# Designing a minibinder against a Pedobacter outer membrane beta-barrel protein

The strands of a membrane barrel present a broad, greasy wall with few pockets. At this site, on an outer membrane beta-barrel protein from Pedobacter, that wall adjoins charged and polar residues, so a binder faces two kinds of chemistry side by side. Nothing here was measured: structures and outcomes alike came from structure prediction.

Target sequence: MTRKLLLTTVLILLVAYGHAQQTNSKRKKQFYVTPGIEILRSTHRNYFYSGSIKVNYLVQNGLEPGIGIEFASAPLHKSNNYTLRNLRFSPVYANLRYTVKIRGKISPFAETSLGISLNRYQSSYDFGPPETKQVSESGFYTYFGLGAKFNLSPKMNALMGVGFKGYKMSLNDLDINPHGVSLNFGVVF

Starting binder, 65 residues: SDAFRAFARSEDGRIMRAFAKLHARVLRELRGDDGDEDEEERAVNRFALFAVGIAFPIHLLFRPR

Folding the sequences together gives this model.
Amino acid sequence: MTRKLLLTTVLILLVAYGHAQQTNSKRKKQFYVTPGIEILRSTHRNYFYSGSIKVNYLVQNGLEPGIGIEFASAPLHKSNNYTLRNLRFSPVYANLRYTVKIRGKISPFAETSLGISLNRYQSSYDFGPPETKQVSESGFYTYFGLGAKFNLSPKMNALMGVGFKGYKMSLNDLDINPHGVSLNFGVVF
Amino acid sequence: SDAFRAFARSEDGRIMRAFAKLHARVLRELRGDDGDEDEEERAVNRFALFAVGIAFPIHLLFRPR
């Protein structure tokens, strides 16, 4: 990439950033960044712990399309006579959040996400020879959740939610997919 | 269907329903909705059914066979 192309790209990003930060008094913020953490209670009571970052754009009427990334891990997951260890899931997804506009400090919302997760783990069969396989794969990711935003300041909200999510896995023709109810917390800037 | 009812009765389905009902009650209170108790309960139950109805396809995509 030439230096002229690099300079042009940087300038475009700076102009876009400046335009996104453009405010007349009383203008509404258009982009929201949501770092968060989550606990998923998966099948067989295996818990997954994750962190995430979402970036959403306010279109109108509380509709906030965006994208997000997540990094989830669990030390152990047992299913279908297999033992999975050191599980690491990295979904990248499209997100849609709908925030109800109500006067006051609390704004209920619903959200959904669809994407692809990059999955890494170690697998062994419970009743065969003691051997461990390293697995690296990708799979479908989905989420649906309900929650609320709590106003902390003019530009910052706390967020909490309860949802249902799943990570598609493929393991030697076994359909072993972590999924279940999750509890999440975040901050919306 | 039988699969939907099984999911709705499961631990995950019950948690989703309970939170969806709480969410619906909070939303009605914040909006200032002044229905009688029977009308509120019907509306809350409809929303909970809707929420479980969205979670159910996700459950189907990921349940073990």

The binder laid its second and third helices across the strands and ended in a short tail. Each design was built on the incumbent, the best design so far, and compared with it. Substitutions came in groups, so explanations are inferences. Residues belong to the binder unless assigned to the target.

## Design 1: L27→R, L30→F, I58→L, L61→V

Computed binding went down sharply, and no reliable pose emerged. On helix 2, L27 had covered target V100 and P108, and L30 target I102, I106 and P108. Arginine brought charge to this nonpolar patch and phenylalanine added bulk. The helix 3 substitutions were milder, although I58 had rested on target T142 and F164.

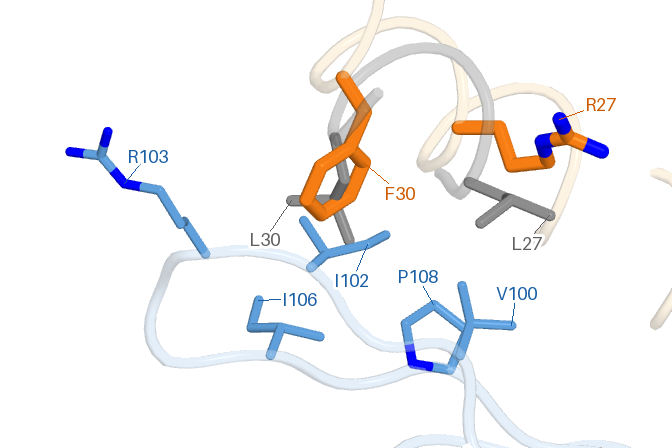
L30→F and L27→R laid onto the earlier pose, with old side chains gray, new ones orange and target residues, including V100, I102 and P108, blue. Throughout, dashed lines are the polar contacts of just the one model drawn; a bond that most other predictions lack is treated as absent in the text.

## Design 2: F19→L, A20→D, R65→S

This design ranked far lower and could not be placed with confidence. F19 on helix 2 had lain against target L146, G147 and V162. Leucine offered less surface, while aspartate at 20 put a charge near target L146, probably a poor match. Terminal R65 had held no steady contact.

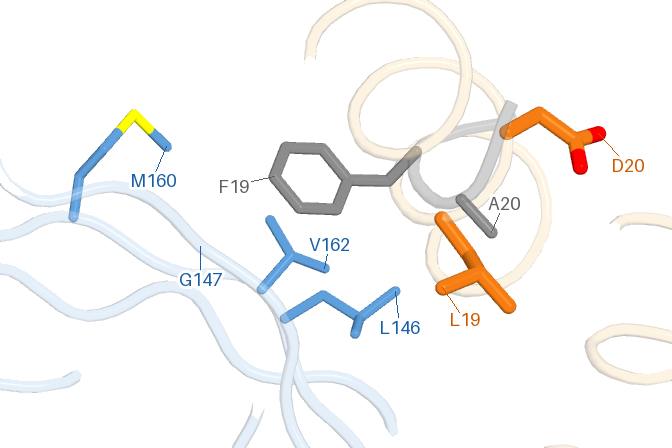
F19→L and A20→D superimposed on the earlier pose, near target L146, G147 and V162.

## Design 3: D38→E, A51→V, L61→A, P64→D

Predicted affinity was higher, and all four substitutions entered the new incumbent. On helix 3, V51 reached target L146, which alanine had only grazed. In the tail, D64 hydrogen-bonded to the backbone of target N177, something proline's side chain cannot do. Either could have helped. E38 stayed off the target, and A61 just brushed target K168.

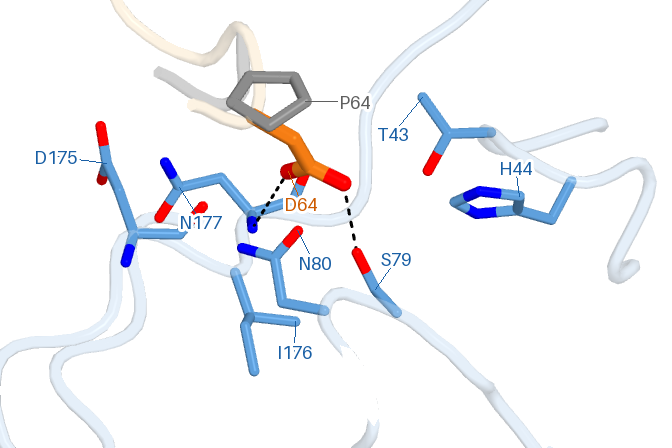
P64→D among target H44, S79, D175 and N177.

## Design 4: M16→T, L27→F, I58→K

Computed binding fell steeply, leaving no trustworthy pose. M16 on helix 2 had stretched over target G163, F164 and V181, and threonine is shorter and more polar. Lysine at 58 brought charge toward target F164, while phenylalanine enlarged the side chain facing target V100 and P108.

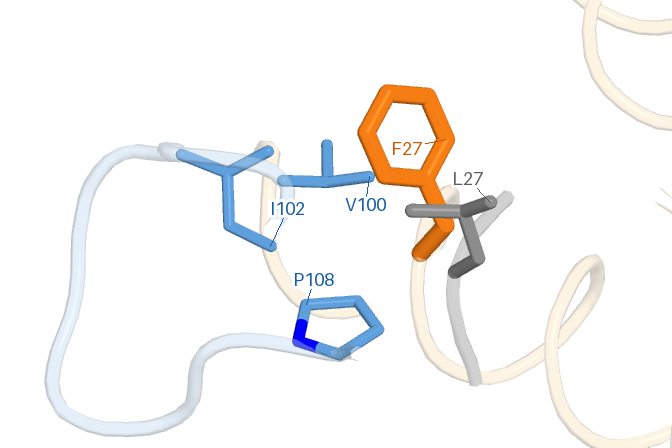
L27→F beside target V100, I102 and P108.

## Design 5: E11→R, L27→M, L30→F, D64→E

The design ranked much lower, with its placement unresolved. E11 on helix 2 had formed a salt bridge with target R41, so arginine would be expected to repel that partner. Both leucines near target P108 also changed shape, and glutamate lengthened the side chain that had bonded to target N177.

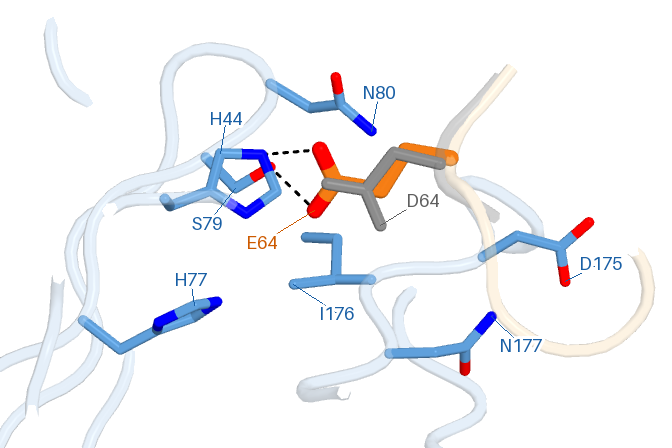
D64→E near target H44, H77, S79 and N177.

## Design 6: E11→A, V51→F, F62→V, R63→Y

Predicted affinity was far lower, and no dependable pose was found. Tail residue F62 had nestled among target T142, G166, Y167, K168, N177 and H179, a space valine could hardly fill. Alanine also removed the charge paired with target R41, and phenylalanine at 51 may have crowded target L146. R63 had been peripheral.

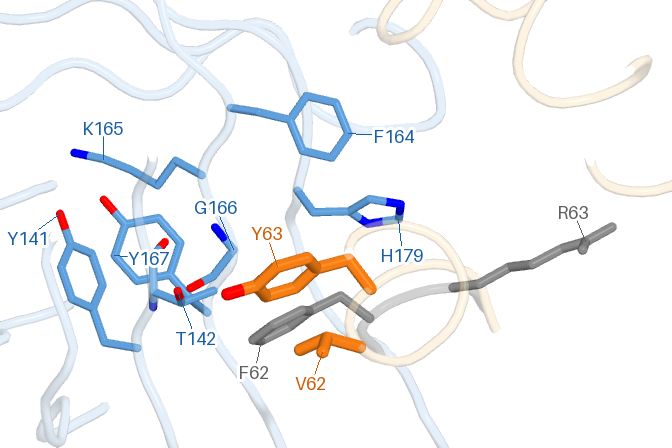
F62→V and R63→Y set on the earlier pose, with target T142, G166, Y167 and H179.

## Design 7: I15→L, H23→R, L30→N, R31→Q

Computed binding dropped a long way, without a credible pose. H23 on helix 2 had lain on target L146 and G147, hydrogen-bonding to the backbone of target F109 and G147. Long, charged arginine may not have suited that flat spot, and asparagine made the nonpolar contact at 30 polar. The other substitutions were gentler.

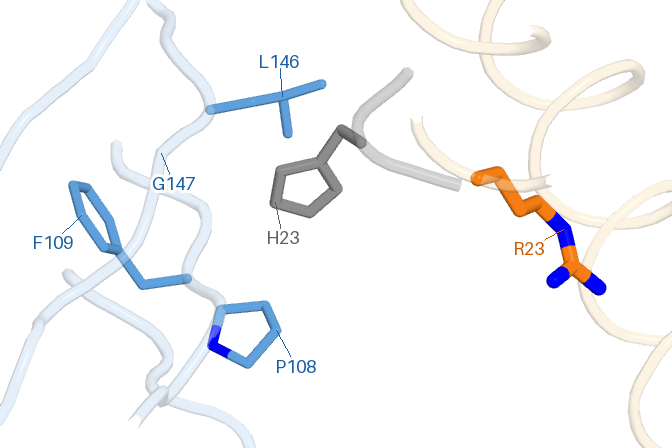
H23→R overlaid on the earlier pose, by target P108, F109, L146 and G147.

## Design 8: M16→I, E38→D, D64→P

This design ranked lower. Branched I16 kept target F164 and V181 but lost target G163, which the longer methionine had reached. Restoring proline at 64 exchanged the hydrogen bond to target N177 for contact with target D175. Position 38 remained clear of the target, making the other two likelier causes.

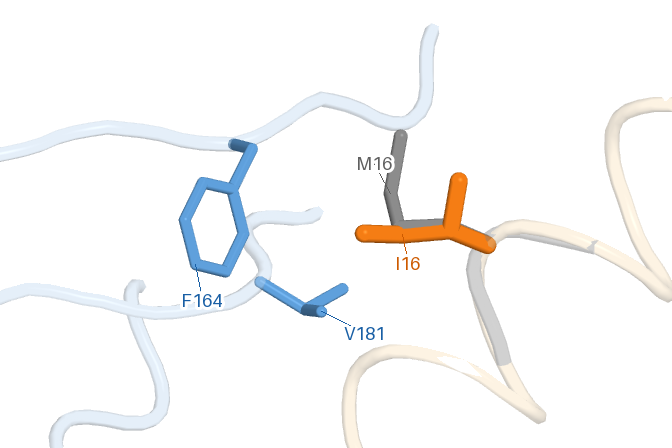
M16→I at target F164 and V181, with the old binder laid onto the new pose.

## Design 9: I15→E, I54→A, A55→M

Predicted affinity was lower. On helix 2, E15 gained a salt bridge to target R41 but gave up isoleucine's contact with target V181. On helix 3, the smaller A54 still met target F144 and the larger M55 still met target F164, while M16 lost its hold on that ring. The added charge pair apparently could not offset the disturbed packing.

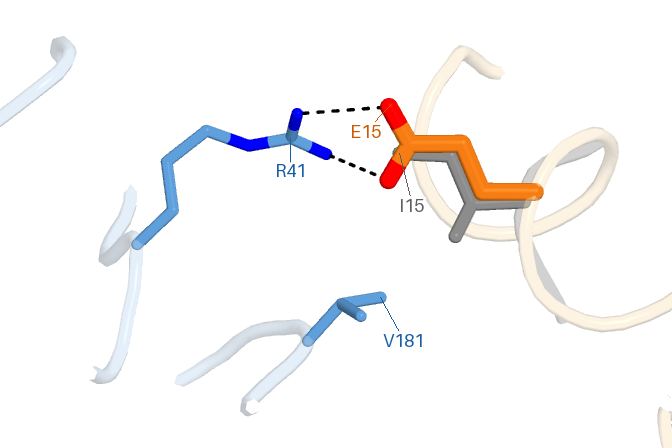
I15→E with target R41 and V181.

## Design 10: F19→W, L27→V, A61→E, F62→H

Computed binding went down. W19 added a hydrogen bond to the backbone of target L146, and E61 formed a salt bridge with target K168. However, the shorter V27 lost target V100, and the more polar H62 lost target T142. Reduced nonpolar coverage may have outweighed the polar gains.

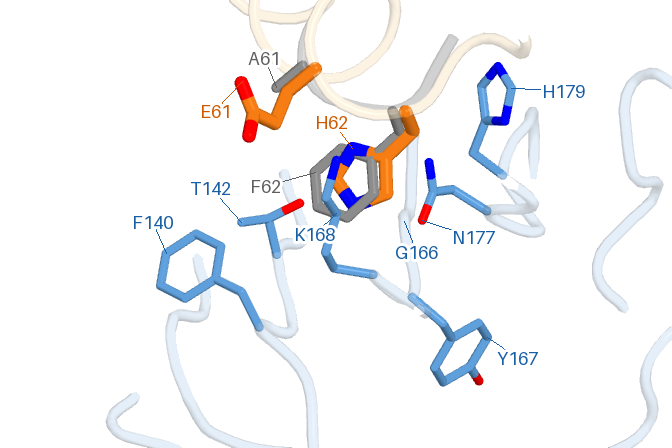
F62→H and A61→E near target T142, Y167, K168 and H179.

## Design 11: E11→L, A20→G, F47→Y

The design ranked far lower and yielded no convincing pose. Leucine could not pair with the charge of target R41, glycine may have loosened helix 2, and tyrosine added a hydroxyl to the helix 3 ring that had touched target L146.

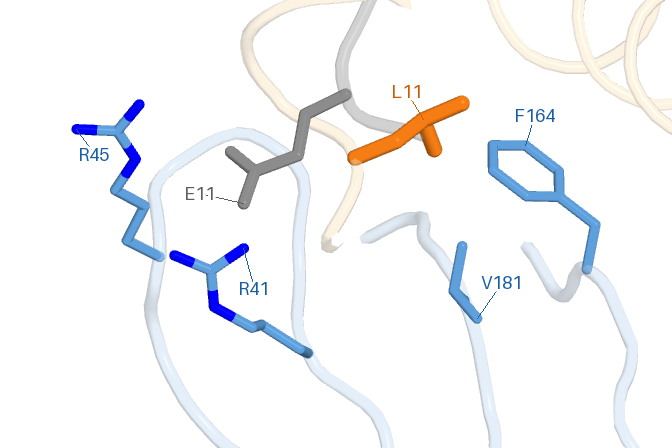
E11→L near target R41, R45 and V181.

## Design 12: D12→V, F19→V, H23→Q, H59→Q

Predicted affinity came out lower. V12 on helix 2 kept its nonpolar contacts but forfeited the salt bridge to target R41, and the smaller V19 lost target M160. Q23 preserved histidine's backbone hydrogen bonds, and Q59 on helix 3 added a bond to target H179, so suspicion fell mainly on the two valines.

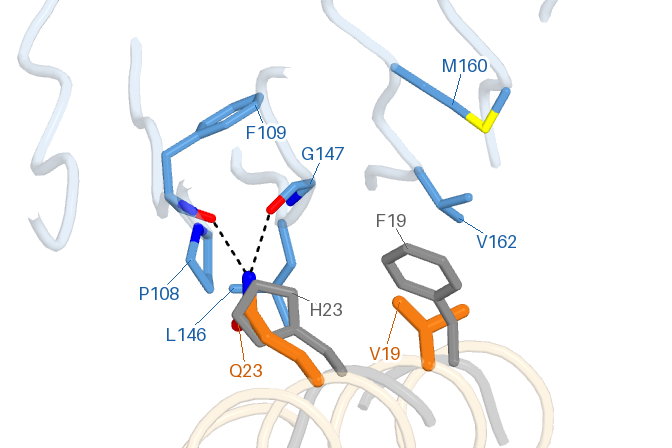
H23→Q and F19→V facing target F109, L146, G147 and V162.

## Design 13: H23→F, G35→L, R63→P

Computed binding went up, and this design became the incumbent with all three substitutions. F23 surrendered histidine's hydrogen bonds but spread over target P108 and F109 as well as L146 and G147, suggesting that a nonpolar ring suited this flat patch. P63 settled against target D175 and made backbone hydrogen bonds with target N177, perhaps by stiffening the tail. H59 gained a bond to target H179, while loop residue L35 made no steady contact.

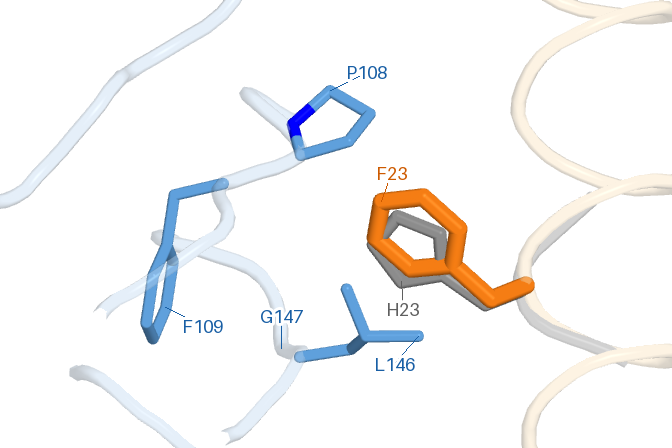
H23→F against target P108, F109, L146 and G147.

## Design 14: D12→A, I15→L, I54→F, P63→I

Predicted affinity was much lower. A12 lost the salt bridge to target R41, and I63 lost proline's backbone bonds to target N177. Neighbouring A61 and D64 also lost backbone bonds, consistent with a loosened tail. L15 and F54 retained target V181 and F144, respectively.

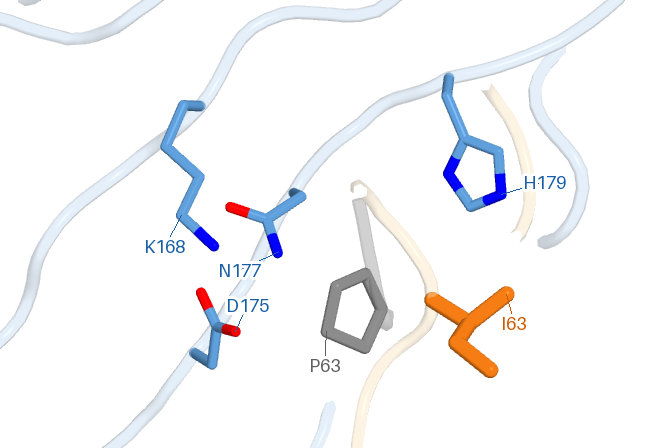
P63→I near target D175, N177 and H179.

## Design 15: R28→Y, A43→R, L49→E

Computed binding was essentially unchanged, and the incumbent stayed. These positions on helices 2 and 3 made no steady target contact before or after, which probably explains why they tolerated such different chemistry.

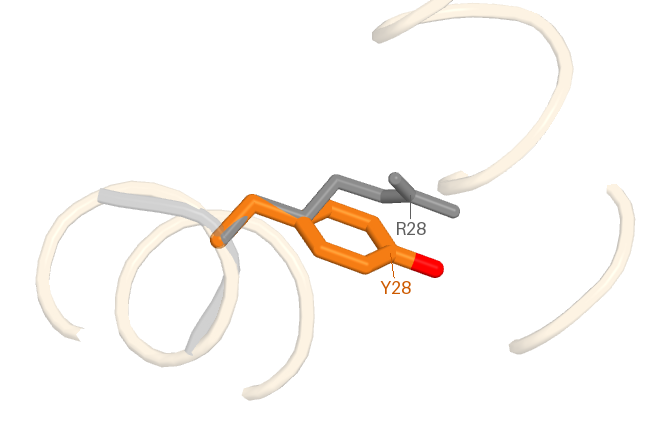
R28→Y, with no target residue close enough to draw.

## Design 16: E11→D, L30→D, I58→L, R65→M

This design ranked far lower. The shorter D11 still paired with target R41 but no longer with target R45. D30 hydrogen-bonded with target R103 while abandoning target I106 and P108, plausibly a costly exchange on a greasy surface. M65 lost arginine's hydrogen bond to target N80, whereas L58 kept the same partners.

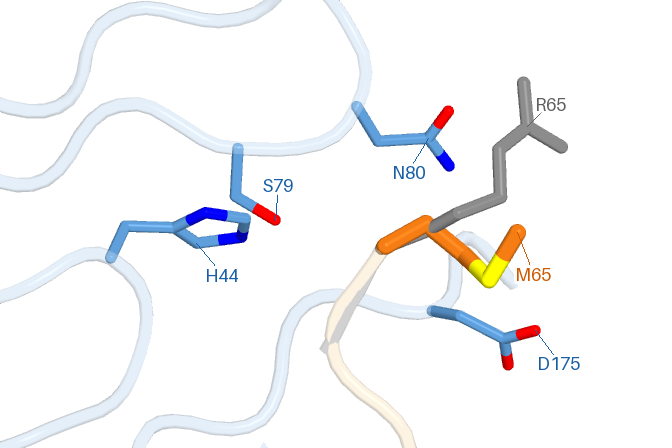
R65→M beside target H44, S79, N80 and D175.

## Design 17: F19→A, P63→R, D64→S

Computed binding went down. A19 kept target V162 but lost L146, and R63 gave up proline's backbone bonds to target N177. S64 bonded to the backbone of target D175, a seemingly poor replacement for aspartate's bonds to target H44, H77, S79 and N177.

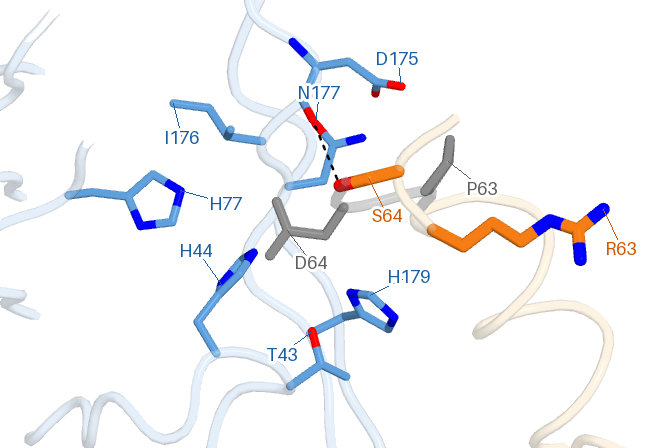
D64→S and P63→R among target H44, H77, D175 and N177.

## What the predictions favor

Design 13 was the best overall, ranking higher than the start with a confidently predicted interface. It carried H23→F, G35→L, D38→E, A51→V, L61→A, R63→P and P64→D.

Final binder: SDAFRAFARSEDGRIMRAFAKLFARVLRELRGDDLDEEEEERAVNRFALFVVGIAFPIHLAFPDR

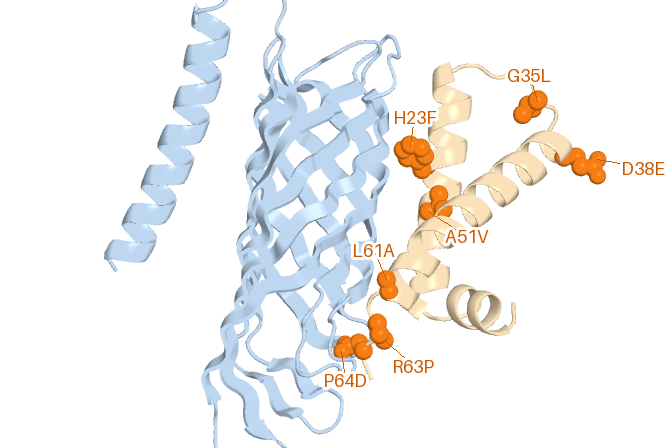
The whole final complex, with the target pale blue, the binder pale orange and side chains that differ from the start as orange spheres.

No substitution was tested alone, so these preferences remain inferences. Across the strands, the predictions favored nonpolar coverage: I15 and M16 by target V181, phenylalanines at 19 and 23 with F47 and V51 around target L146, leucines at 27 and 30 by target P108, and I54 and I58 on target F144 and F164, respectively.

At the polar margins, they favored acidic E11 and D12 facing target R41, with glutamate long enough to reach target R45 too. The preferred tail had a large ring at 62 near target G166, proline at 63 beside target N177, and aspartate at 64 among target H44, H77 and S79.

The changes to avoid, by these predictions, were removing the acids at 11 and 12, shrinking the side chains at 16, 19 or 62, and putting charge on the hydrophobic face. New salt bridges did not rescue the predicted affinity of designs that also lost nonpolar contacts.